Mutations in an antibody Fv designed against a bacterial 4Fe-4S ferredoxin

The target is a bacterial 4Fe-4S ferredoxin, the delta subunit of 2-oxoglutarate ferredoxin oxidoreductase.

Target sequence: MKGTAAQATGRIEIDFERCKACELCVPACPKTCIEMGKGINRQGYAAAVFARPGDCTGCAICAEFCPDVCIRVWR

Starting Fv, with VH and VL each numbered sequentially: VH: QVQLVQSGAEVKKPGSSVKVSCKASGYTSKHDVFSWVRQAPGQGLEWMGRIIAIRGYTNYAQKFQGRVTITADKSTSTAYMELSSLRSEDTAVYYCARNDLGRRYYHAMDYWGQGTTVTVSS VL: QSVLTQPPSASGTPGQRVTISCSGSSSNTGIGLLNWYQQLPGTAPKLLIYDNNKRLRGVPDRFSGSKSGTSASLAISGLQSEDEADYYCAARDTSLRTDVFGGGIKLTVL

In silico complex, binder last:
């Protein structure tokens, strides 16, 4: 048996109020863990959400792409 | 400082396809986002679609779904818009546009190409 | 299907204040941020106002934007002849992940 995905070892936290919904983090995540959410922050943006936490590896690529520095990463 | 230069005018027959290019220069960005907007003679602006070059992530206006394909080549900082099954109603000026992600207004298009006239006639 | 509605035309005389409107829905102007574009004859559009009311650098302060609920306005004070152009509102529809322009409004300076 092979092809087992890497164990989910990471998580992220997205700052809901700081996010300006540029959407870059969505395609940046190689595990497709992030979607744009339906909640509206105080600035008027539909902020990104950590939709599939079980797939996250903690690679931090999403944080690298976030121009508003909204994403914290733990591994 | 960002410049968007589009390919030249085209005359096409109904039923054919057109592919317009848009080359960005003036800075390099791993956040290449291109939008395409058209304007028929005497008409308003019509948003067609957008690409985020990361993994070719696209969103198209419903009206163009199935006829438009937007692609990007990161190595040349060039986006392409291909519109198929052309009709006379597709006669328009086609603009590419970008937002400057360093300026943190990501839903606005602050850089525009010069436009490409596409004429569809028999 | 997102729709942004603008009146087709407006007019004013030099020195006056003109207000241009844009009406949307909960999924575009109600929860989204609105941008305003100016298009001078024969040219590509130019961004004036982003995020409802913020002027792009270099845009004169006589241009101002506001939004309340699903309605938005662009005000031009001290109207000048070079302000004669088409004006478009635009927003992102958060449900469709697409953008939409209003139909545009031709401003004539008399």
């Amino acid at each position: 048996m092979k092809g087992t995905a890497a164990q989910a070892t990471g998580r992220i936290e997205i700052d809901f109020e700081r996010c300006k919904a540029c959407e870059l983090c969505v395609p940046a995540c190689p595990k497709t863990c992030i979607e744009m959410g339906k909640g509206i922050n105080r600035q008027g943006y539909a902020a990104a959400v950590f939709a599939r936490p079980g797939d996250c590896t903690g690679c931090a690529i999403c944080a690298e792409f976030c121009p508003d520095v909204c994403i914290r990463v733990w591994r | 400082q960002v410049q968007l230069v589009q390919s030249g005018a085209e005359v096409k027959k109904p039923g054919s396809s057109v592919k317009v290019s848009c080359k960005a220069s003036g800075y390099t960005s791993k956040h290449d986002v291109f939008s395409w907007v058209r304007q028929a003679p005497g008409q308003g602006l019509e948003w067609m679609g957008r690409i985020i070059a990361i993994r070719g992530y696209t969103n198209y206006a419903q009206k163009f779904q199935g006829r438009v394909t937007i692609t990007a080549d990161k190595s040349t900082s060039t986006a392409y818009m291909e519109l198929s099954s052309l009709r006379s109603e597709d006669t328009a000026v086609y603009y590419c546009a970008r937002n400057d992600l360093g300026r943190r207004y990501y839903h606005a298009m602050d850089y525009w190409g010069q436009g490409t006239t596409v004429t569809v006639s028999s | 299907q997102s729709v942004l509605t603008q009146p087709p035309s407006a007019s004013g005389t030099p020195g006056q204040r003109v207000t241009i409107s844009c009406s949307g829905s909960s999924s575009n102007t109600g929860i989204g941020l609105l941008n305003w574009y100016q298009q001078l004859p024969g040219t590509a559009p130019k961004l004036l106002i982003y995020d409802n009311n913020k002027r792009l650098r270099g845009v004169p302060d006589r241009f101002s934007g506001s939004k309340s609920g699903t309605s938005a306005s662009l005000a031009i004070s001290g109207l000048q002849s070079e302000d004669e152009a088409d004006y478009y509102c635009a927003a992102r529809d958060t449900s469709l992940r697409t953008d939409v322009f209003g139909g545009g409004i031709k401003l004539t300076v008399l």

All structures and binding outcomes here are computational predictions, and none has been measured experimentally.

(1) The first candidate carries VH I54V, at a CDR-H2 isoleucine resting against target P27 and F65. It is predicted to bind more weakly than the starting design, which remains the running best. Valine reaches only F65, and VH R55 loses target P30, so the shorter side chain probably underfills this site.

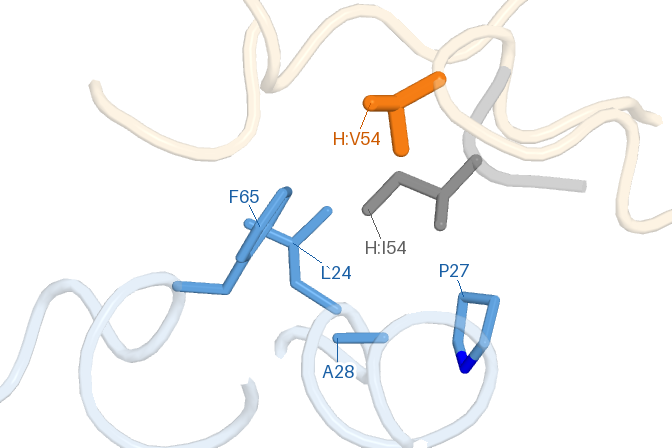
VH I54V near target P27 and F65, with the old side chain gray, the new one orange and target residues blue. In every panel, a dashed line is a polar contact in that particular model; the text goes by what most predictions agree on, which may be fewer bonds.

(2) This candidate combines VH H31K, VL I31V and VL T94N. The histidine contacts target L24 and F65, the isoleucine meets I40, and the threonine grazes A46. The predicted effect is positive, and all three mutations enter the running best. Lysine keeps the histidine's partners, valine releases I40, and asparagine settles against A46. That closer fit may help, but no mutation is tested separately.

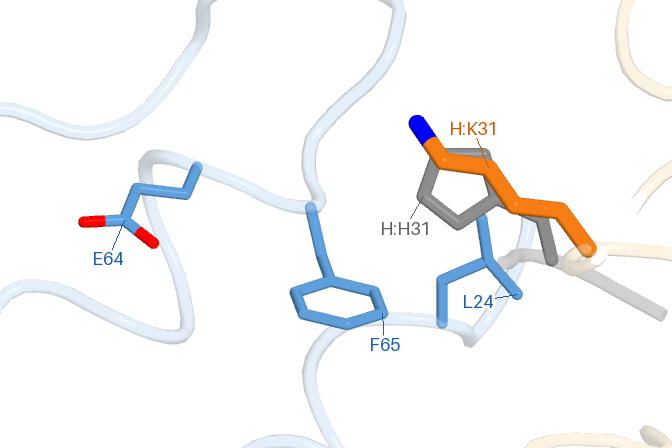
VH H31K beside target L24, E64 and F65.

(3) VH H107F, VL R92N and VL R97F come together. The CDR-H3 histidine hydrogen-bonds to the target A21 backbone and touches Y45; in CDR-L3, VL R92 forms a salt bridge with target E23, and VL R97 lies against E23 and M36. Predicted binding is much weaker, and the candidate is dropped. The pose shifts: VL F97 contacts target E23, M36 and A46, but VH F107 only skims the surface and VL N92 has no stable partner. The lost polar bonds are a likely cause.

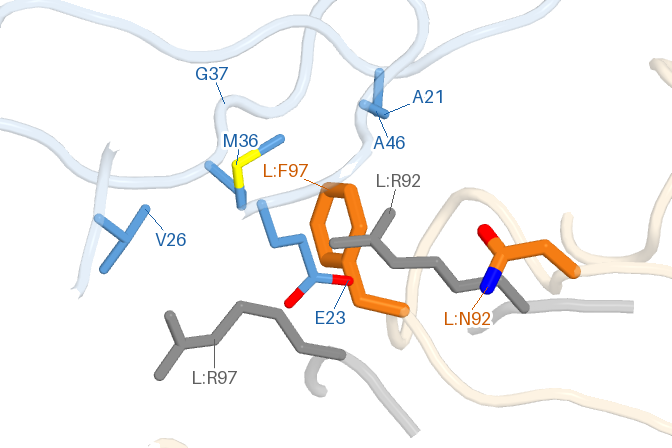
VL R97F and VL R92N with target A21, E23, M36 and A46.

(4) VH R55L replaces an arginine hydrogen-bonded to the target P27 backbone, and VL R97N replaces the one against target E23 and M36. The predicted effect is negative, so neither is kept. Leucine touches target P27, A28 and F65 but cannot donate that bond, while asparagine hardly reaches E23 and M36. Either loss could be responsible.

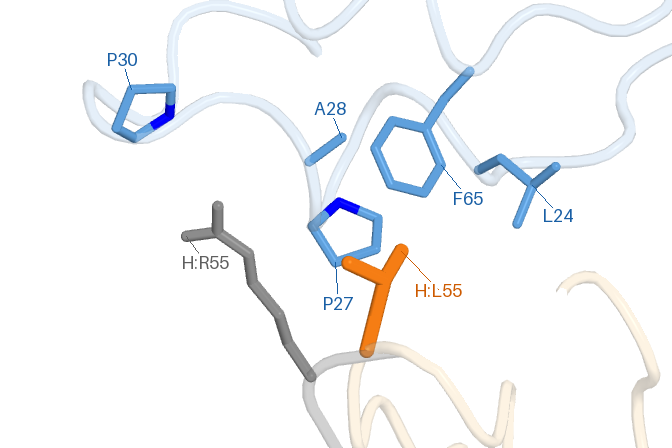
VH R55L near target P27, A28 and F65.

(5) VH Y57L alters a CDR-H2 tyrosine covering target V26 and P27, and VL R92Y alters the arginine paired with target E23. The predicted effect is strongly negative, and the running best stands. The Fv cannot be placed on the target with confidence, so no new contacts are available to explain the result.

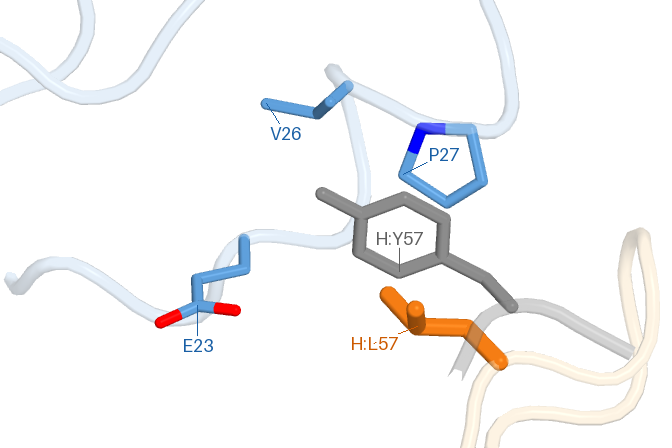
VH Y57L with target E23, V26 and P27.

(6) VL D51F changes a CDR-L2 aspartate that hydrogen-bonds to target Y45. The candidate is predicted to bind more weakly and is set aside. Phenylalanine merely brushes target K20, and VH R104 loses its bonds to target P67 and D68. These polar losses appear to outweigh gains elsewhere, including a bond from VL N94 to the target G44 backbone.

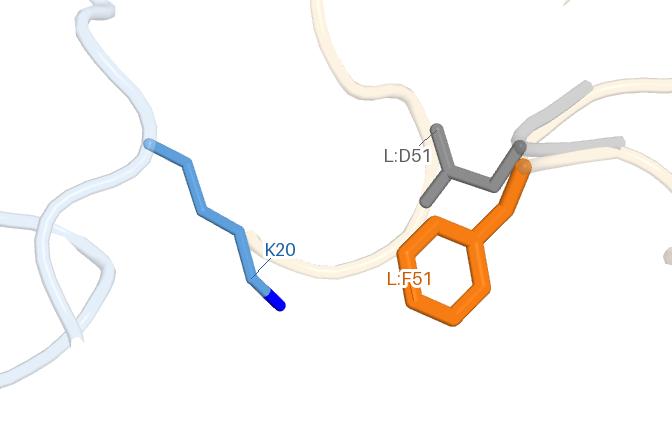
VL D51F near target K20, with the old binder overlaid on the new pose.

(7) VL R97I replaces the arginine lying against target E23 and M36. Predicted binding is essentially unchanged, and arginine stays. Isoleucine contacts the same residues, suggesting that packing matters more than charge here.

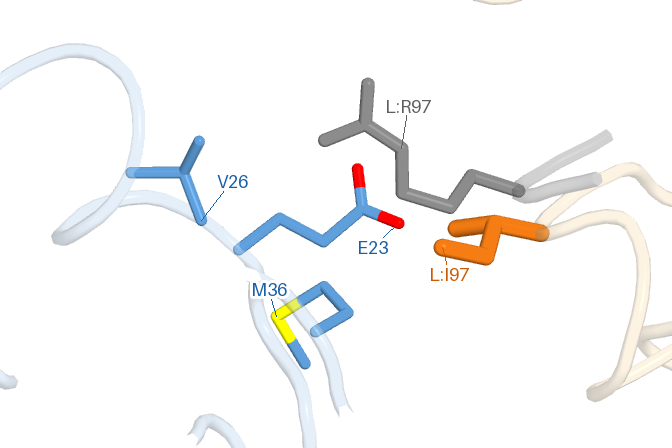
VL R97I beside target E23, V26 and M36.

(8) VH K30R changes a CDR-H1 lysine that currently has no stable contact, and VL L33M changes a CDR-L1 leucine against target Y45. This candidate is predicted to bind more tightly and becomes the running best. Arginine reaches target F65, methionine retains Y45, and VH H107 gains a bond to the target K20 backbone, although VL D51 loses its bond to Y45. A broader fit may explain the gain, which cannot be assigned to either mutation.

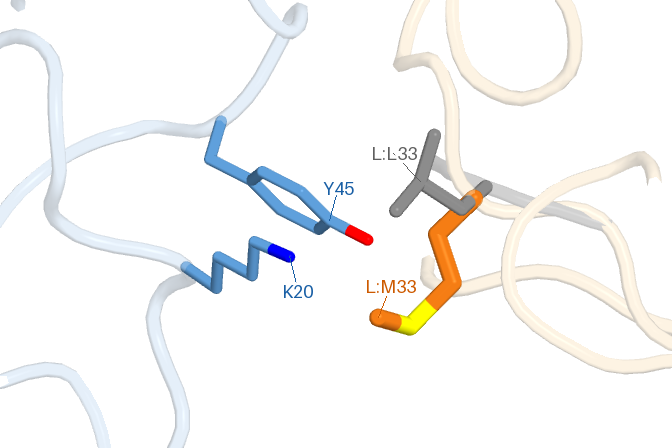
VL L33M near target K20 and Y45, with the old binder overlaid on the new pose.

(9) VL N94I replaces an asparagine that now touches target I40, Y45 and A46 and hydrogen-bonds to the G44 and A46 backbone. The predicted effect is strongly negative, and asparagine is retained. Isoleucine keeps only the A46 contact. Its side chain cannot hydrogen-bond, and new contacts from VL V31 to target I40 and Y45 apparently do not compensate.

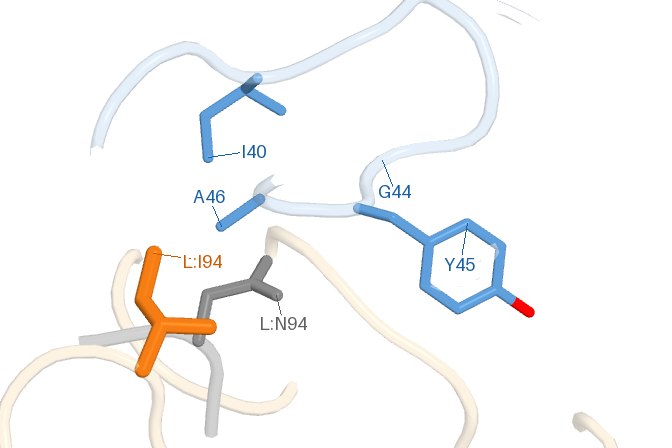
VL N94I with target I40, G44, Y45 and A46.

(10) VH R30K, VH Y57K and VH Y106N are combined. The arginine touches target F65; VH Y57 hydrogen-bonds to target E23 and covers V26 and P27; VH Y106, in CDR-H3, meets target C22 and P67. The candidate is predicted to bind far more weakly and is discarded. VH K57 forms a salt bridge with E23 and keeps V26 and P27, but VH K30 and VH N106 disengage as VH Y105 takes over C22 and P67. Removing the aromatic rings may be costly, though the individual effects are unresolved.

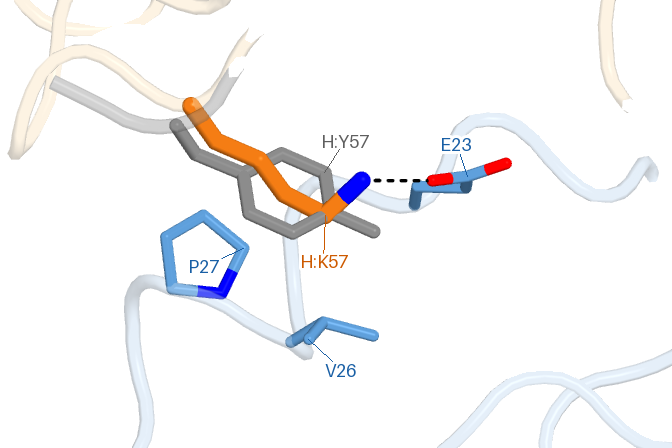
VH Y57K beside target E23, V26 and P27.

(11) VH Y106N, at the tyrosine against target C22 and P67, is now paired with VL R97K, at the arginine against target E23 and M36. Predicted binding weakens, and neither is adopted. Asparagine bonds to the target K20 backbone and keeps C22 but loses P67, while lysine makes only glancing contact. Reduced packing at either site is a plausible reason.

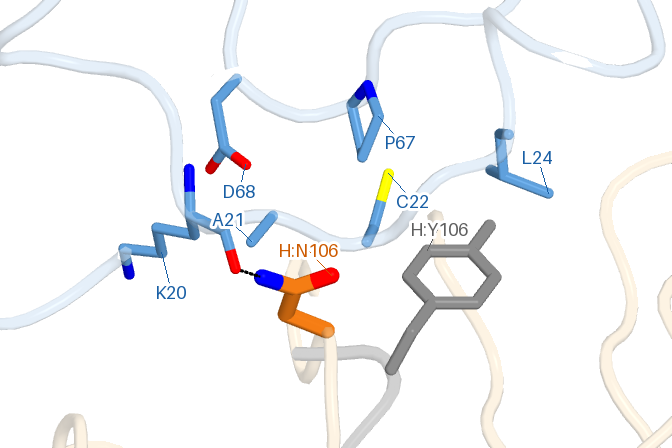
VH Y106N near target K20, C22 and P67.

(12) VL G32W replaces a CDR-L1 glycine in faint contact with target Q43 and Y45. The predicted effect is large and negative, so glycine remains. Tryptophan lies against target K20 and A21, while VH H107 loses its K20 backbone bond and VH I52 and VH I54 lose target E23 and A28, respectively. The added bulk probably disturbs how the other loops sit.

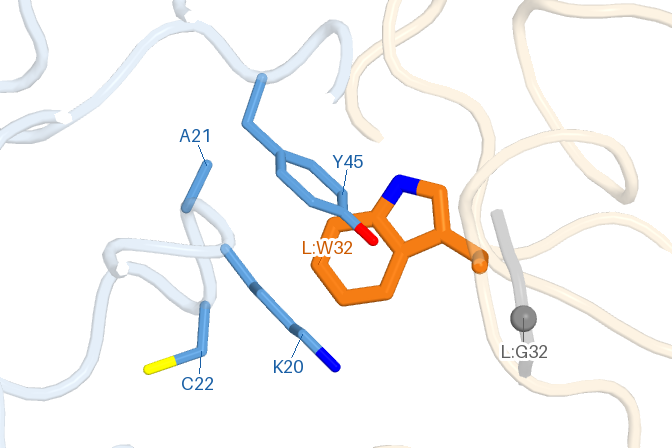
VL G32W near target K20, A21 and Y45, with the old binder overlaid on the new pose.

(13) VH R30I changes the arginine on target F65, and VL N94V changes the asparagine bonded to target G44 and A46. Much weaker binding is predicted, and the running best holds. The Fv adopts a different pose, with VH I30 unengaged and VL V94 against target C59 and R75. Loss of the asparagine's bonds would fit candidate 9, although VH R30I may contribute.

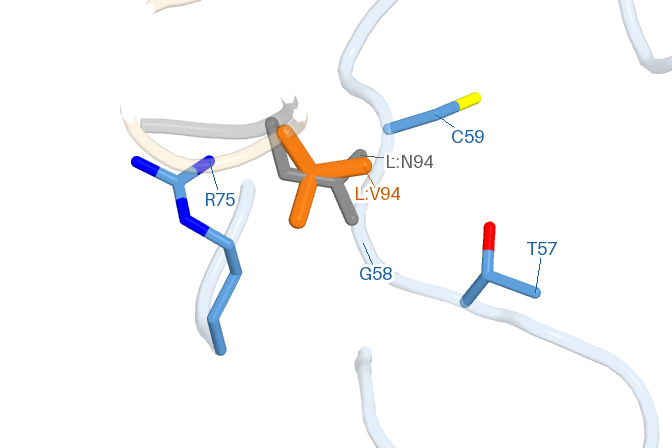
VL N94V near target C59 and R75, with the old binder overlaid on the new pose.

(14) VH R30K and VL V31I restore starting residues where arginine contacts target F65 and valine grazes target G44. The predicted effect is neutral, and the running best is unchanged. Both replacements preserve those contacts, suggesting that these sites tolerate conservative exchanges.

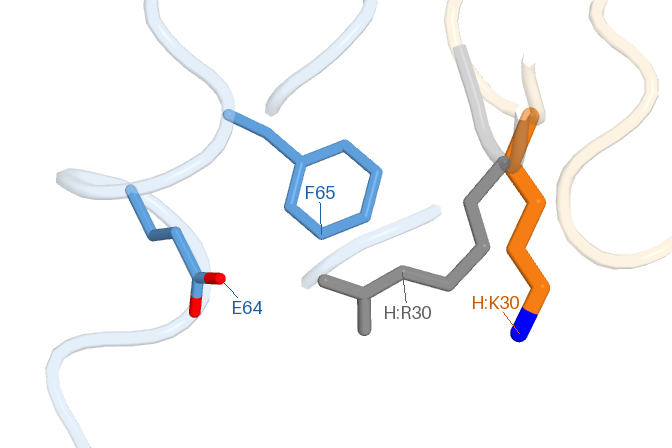
VH R30K beside target E64 and F65.

(15) VH Y57L now appears alone, at the tyrosine that bonds to target E23 and spans E23, V26 and P27. It is predicted to bind far more weakly and is not kept. Leucine retains only P27, and VL R92 and VL N94 also lose contacts. The tyrosine's ring and hydroxyl therefore seem to help seat both chains.

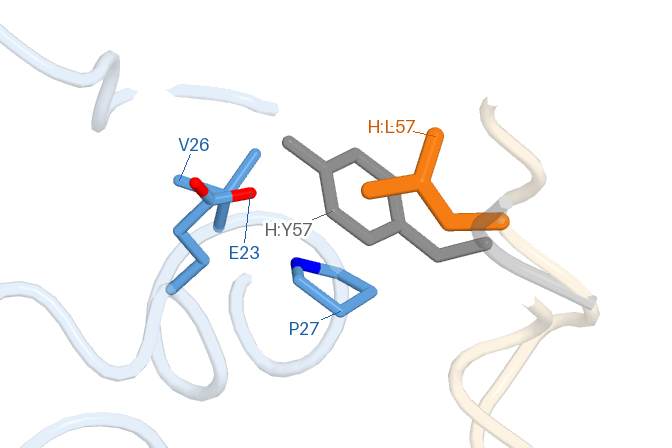
VH Y57L near target E23, V26 and P27.

(16) VH N59D changes a CDR-H2 asparagine hydrogen-bonded to target E23. The predicted effect is strongly negative, so asparagine stays. Aspartate puts a negative charge next to E23, VH Y57 loses its bond there, and VH I52 loses target E23 and L24. Since side-chain size hardly changes, charge repulsion is the likely cause.

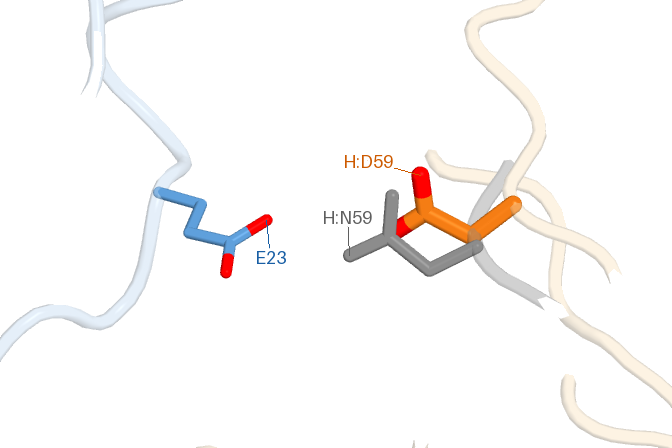
VH N59D beside target E23.

(17) VH I54Y replaces the isoleucine now touching target P27, A28 and F65. Tighter binding is predicted, making this the running best. Tyrosine has the same partners, so the contacts alone do not explain the gain. Its larger ring may fill this nonpolar patch better, consistent with the result for valine in candidate 1.

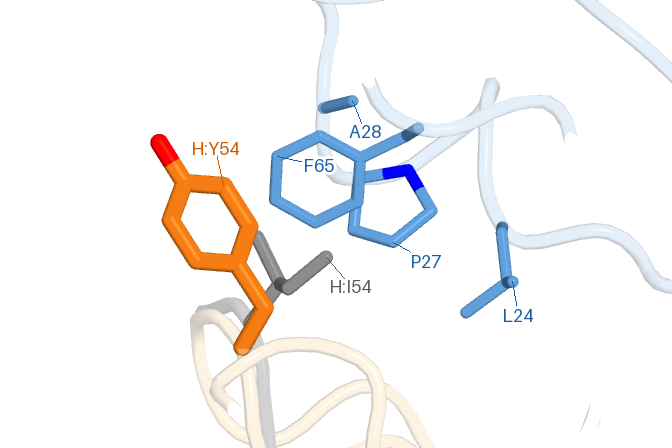
VH I54Y with target P27, A28 and F65.

(18) This candidate carries VH R30H, VH Y54G and VH Y57D. The arginine forms a salt bridge with target E64 and touches F65; VH Y54 covers target P27, A28 and F65; VH Y57 engages target E23, V26 and P27. The predicted effect is strongly negative, and none is retained. Histidine keeps only F65, glycine has no lasting contact, and aspartate keeps only P27. Lost packing and polar bonds, with an acid introduced near E23, probably act together.

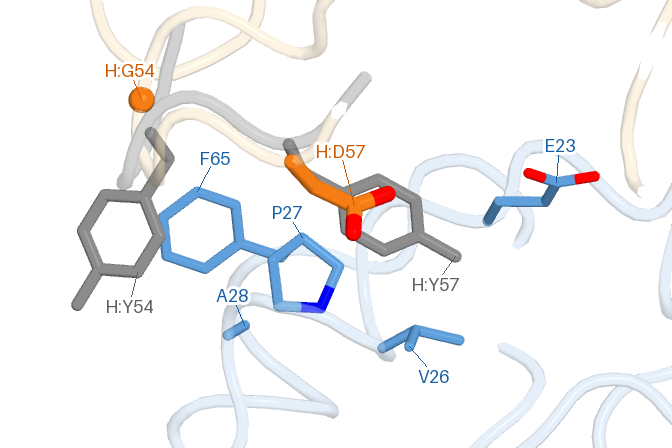
VH Y57D and VH Y54G with target E23, V26, P27, A28 and F65.

The overall best is candidate 17, carrying VH K30R, H31K and I54Y and VL I31V, L33M and T94N. It is predicted to bind far more tightly than the starting design, with a confidently modelled interface.

Final Fv: VH: QVQLVQSGAEVKKPGSSVKVSCKASGYTSRKDVFSWVRQAPGQGLEWMGRIIAYRGYTNYAQKFQGRVTITADKSTSTAYMELSSLRSEDTAVYYCARNDLGRRYYHAMDYWGQGTTVTVSS VL: QSVLTQPPSASGTPGQRVTISCSGSSSNTGVGMLNWYQQLPGTAPKLLIYDNNKRLRGVPDRFSGSKSGTSASLAISGLQSEDEADYYCAARDNSLRTDVFGGGIKLTVL

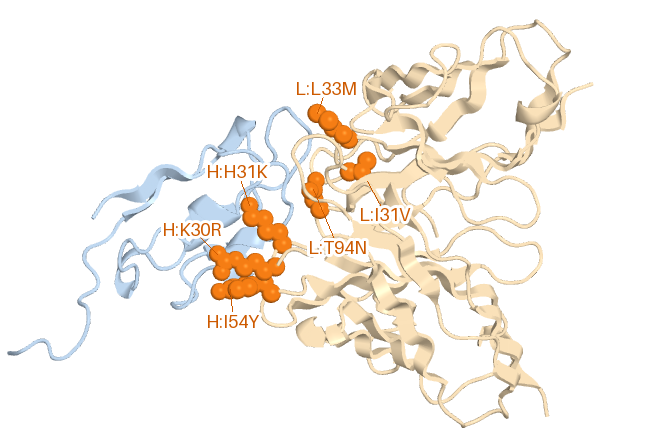
The final complex, with the target pale blue, the binder pale orange and side chains that differ from the start as orange spheres.

The predictions favor a binder that surrounds target E23 with positive charges and hydrogen-bond donors: VH R50, VL R92, VH Y57 and a neutral asparagine at VH 59. On the target's P27, A28 and F65 patch, they favor a large aromatic residue at VH 54, with VH R55 bonding to the P27 backbone alongside. Asparagine suits VL 94, where it bonds to the backbone of target G44 and A46. VH Y106 and VH H107 cover the target's K20 to C22 loop, though they are mutated only in combinations.

VL 97 tolerates isoleucine, and VH 30 and VL 31 accept a pair of conservative exchanges. The predictions disfavor acidic residues near target E23, smaller side chains at VH 54 or VH 57, branched hydrophobic residues at VL 94, and a bulky replacement for VL G32.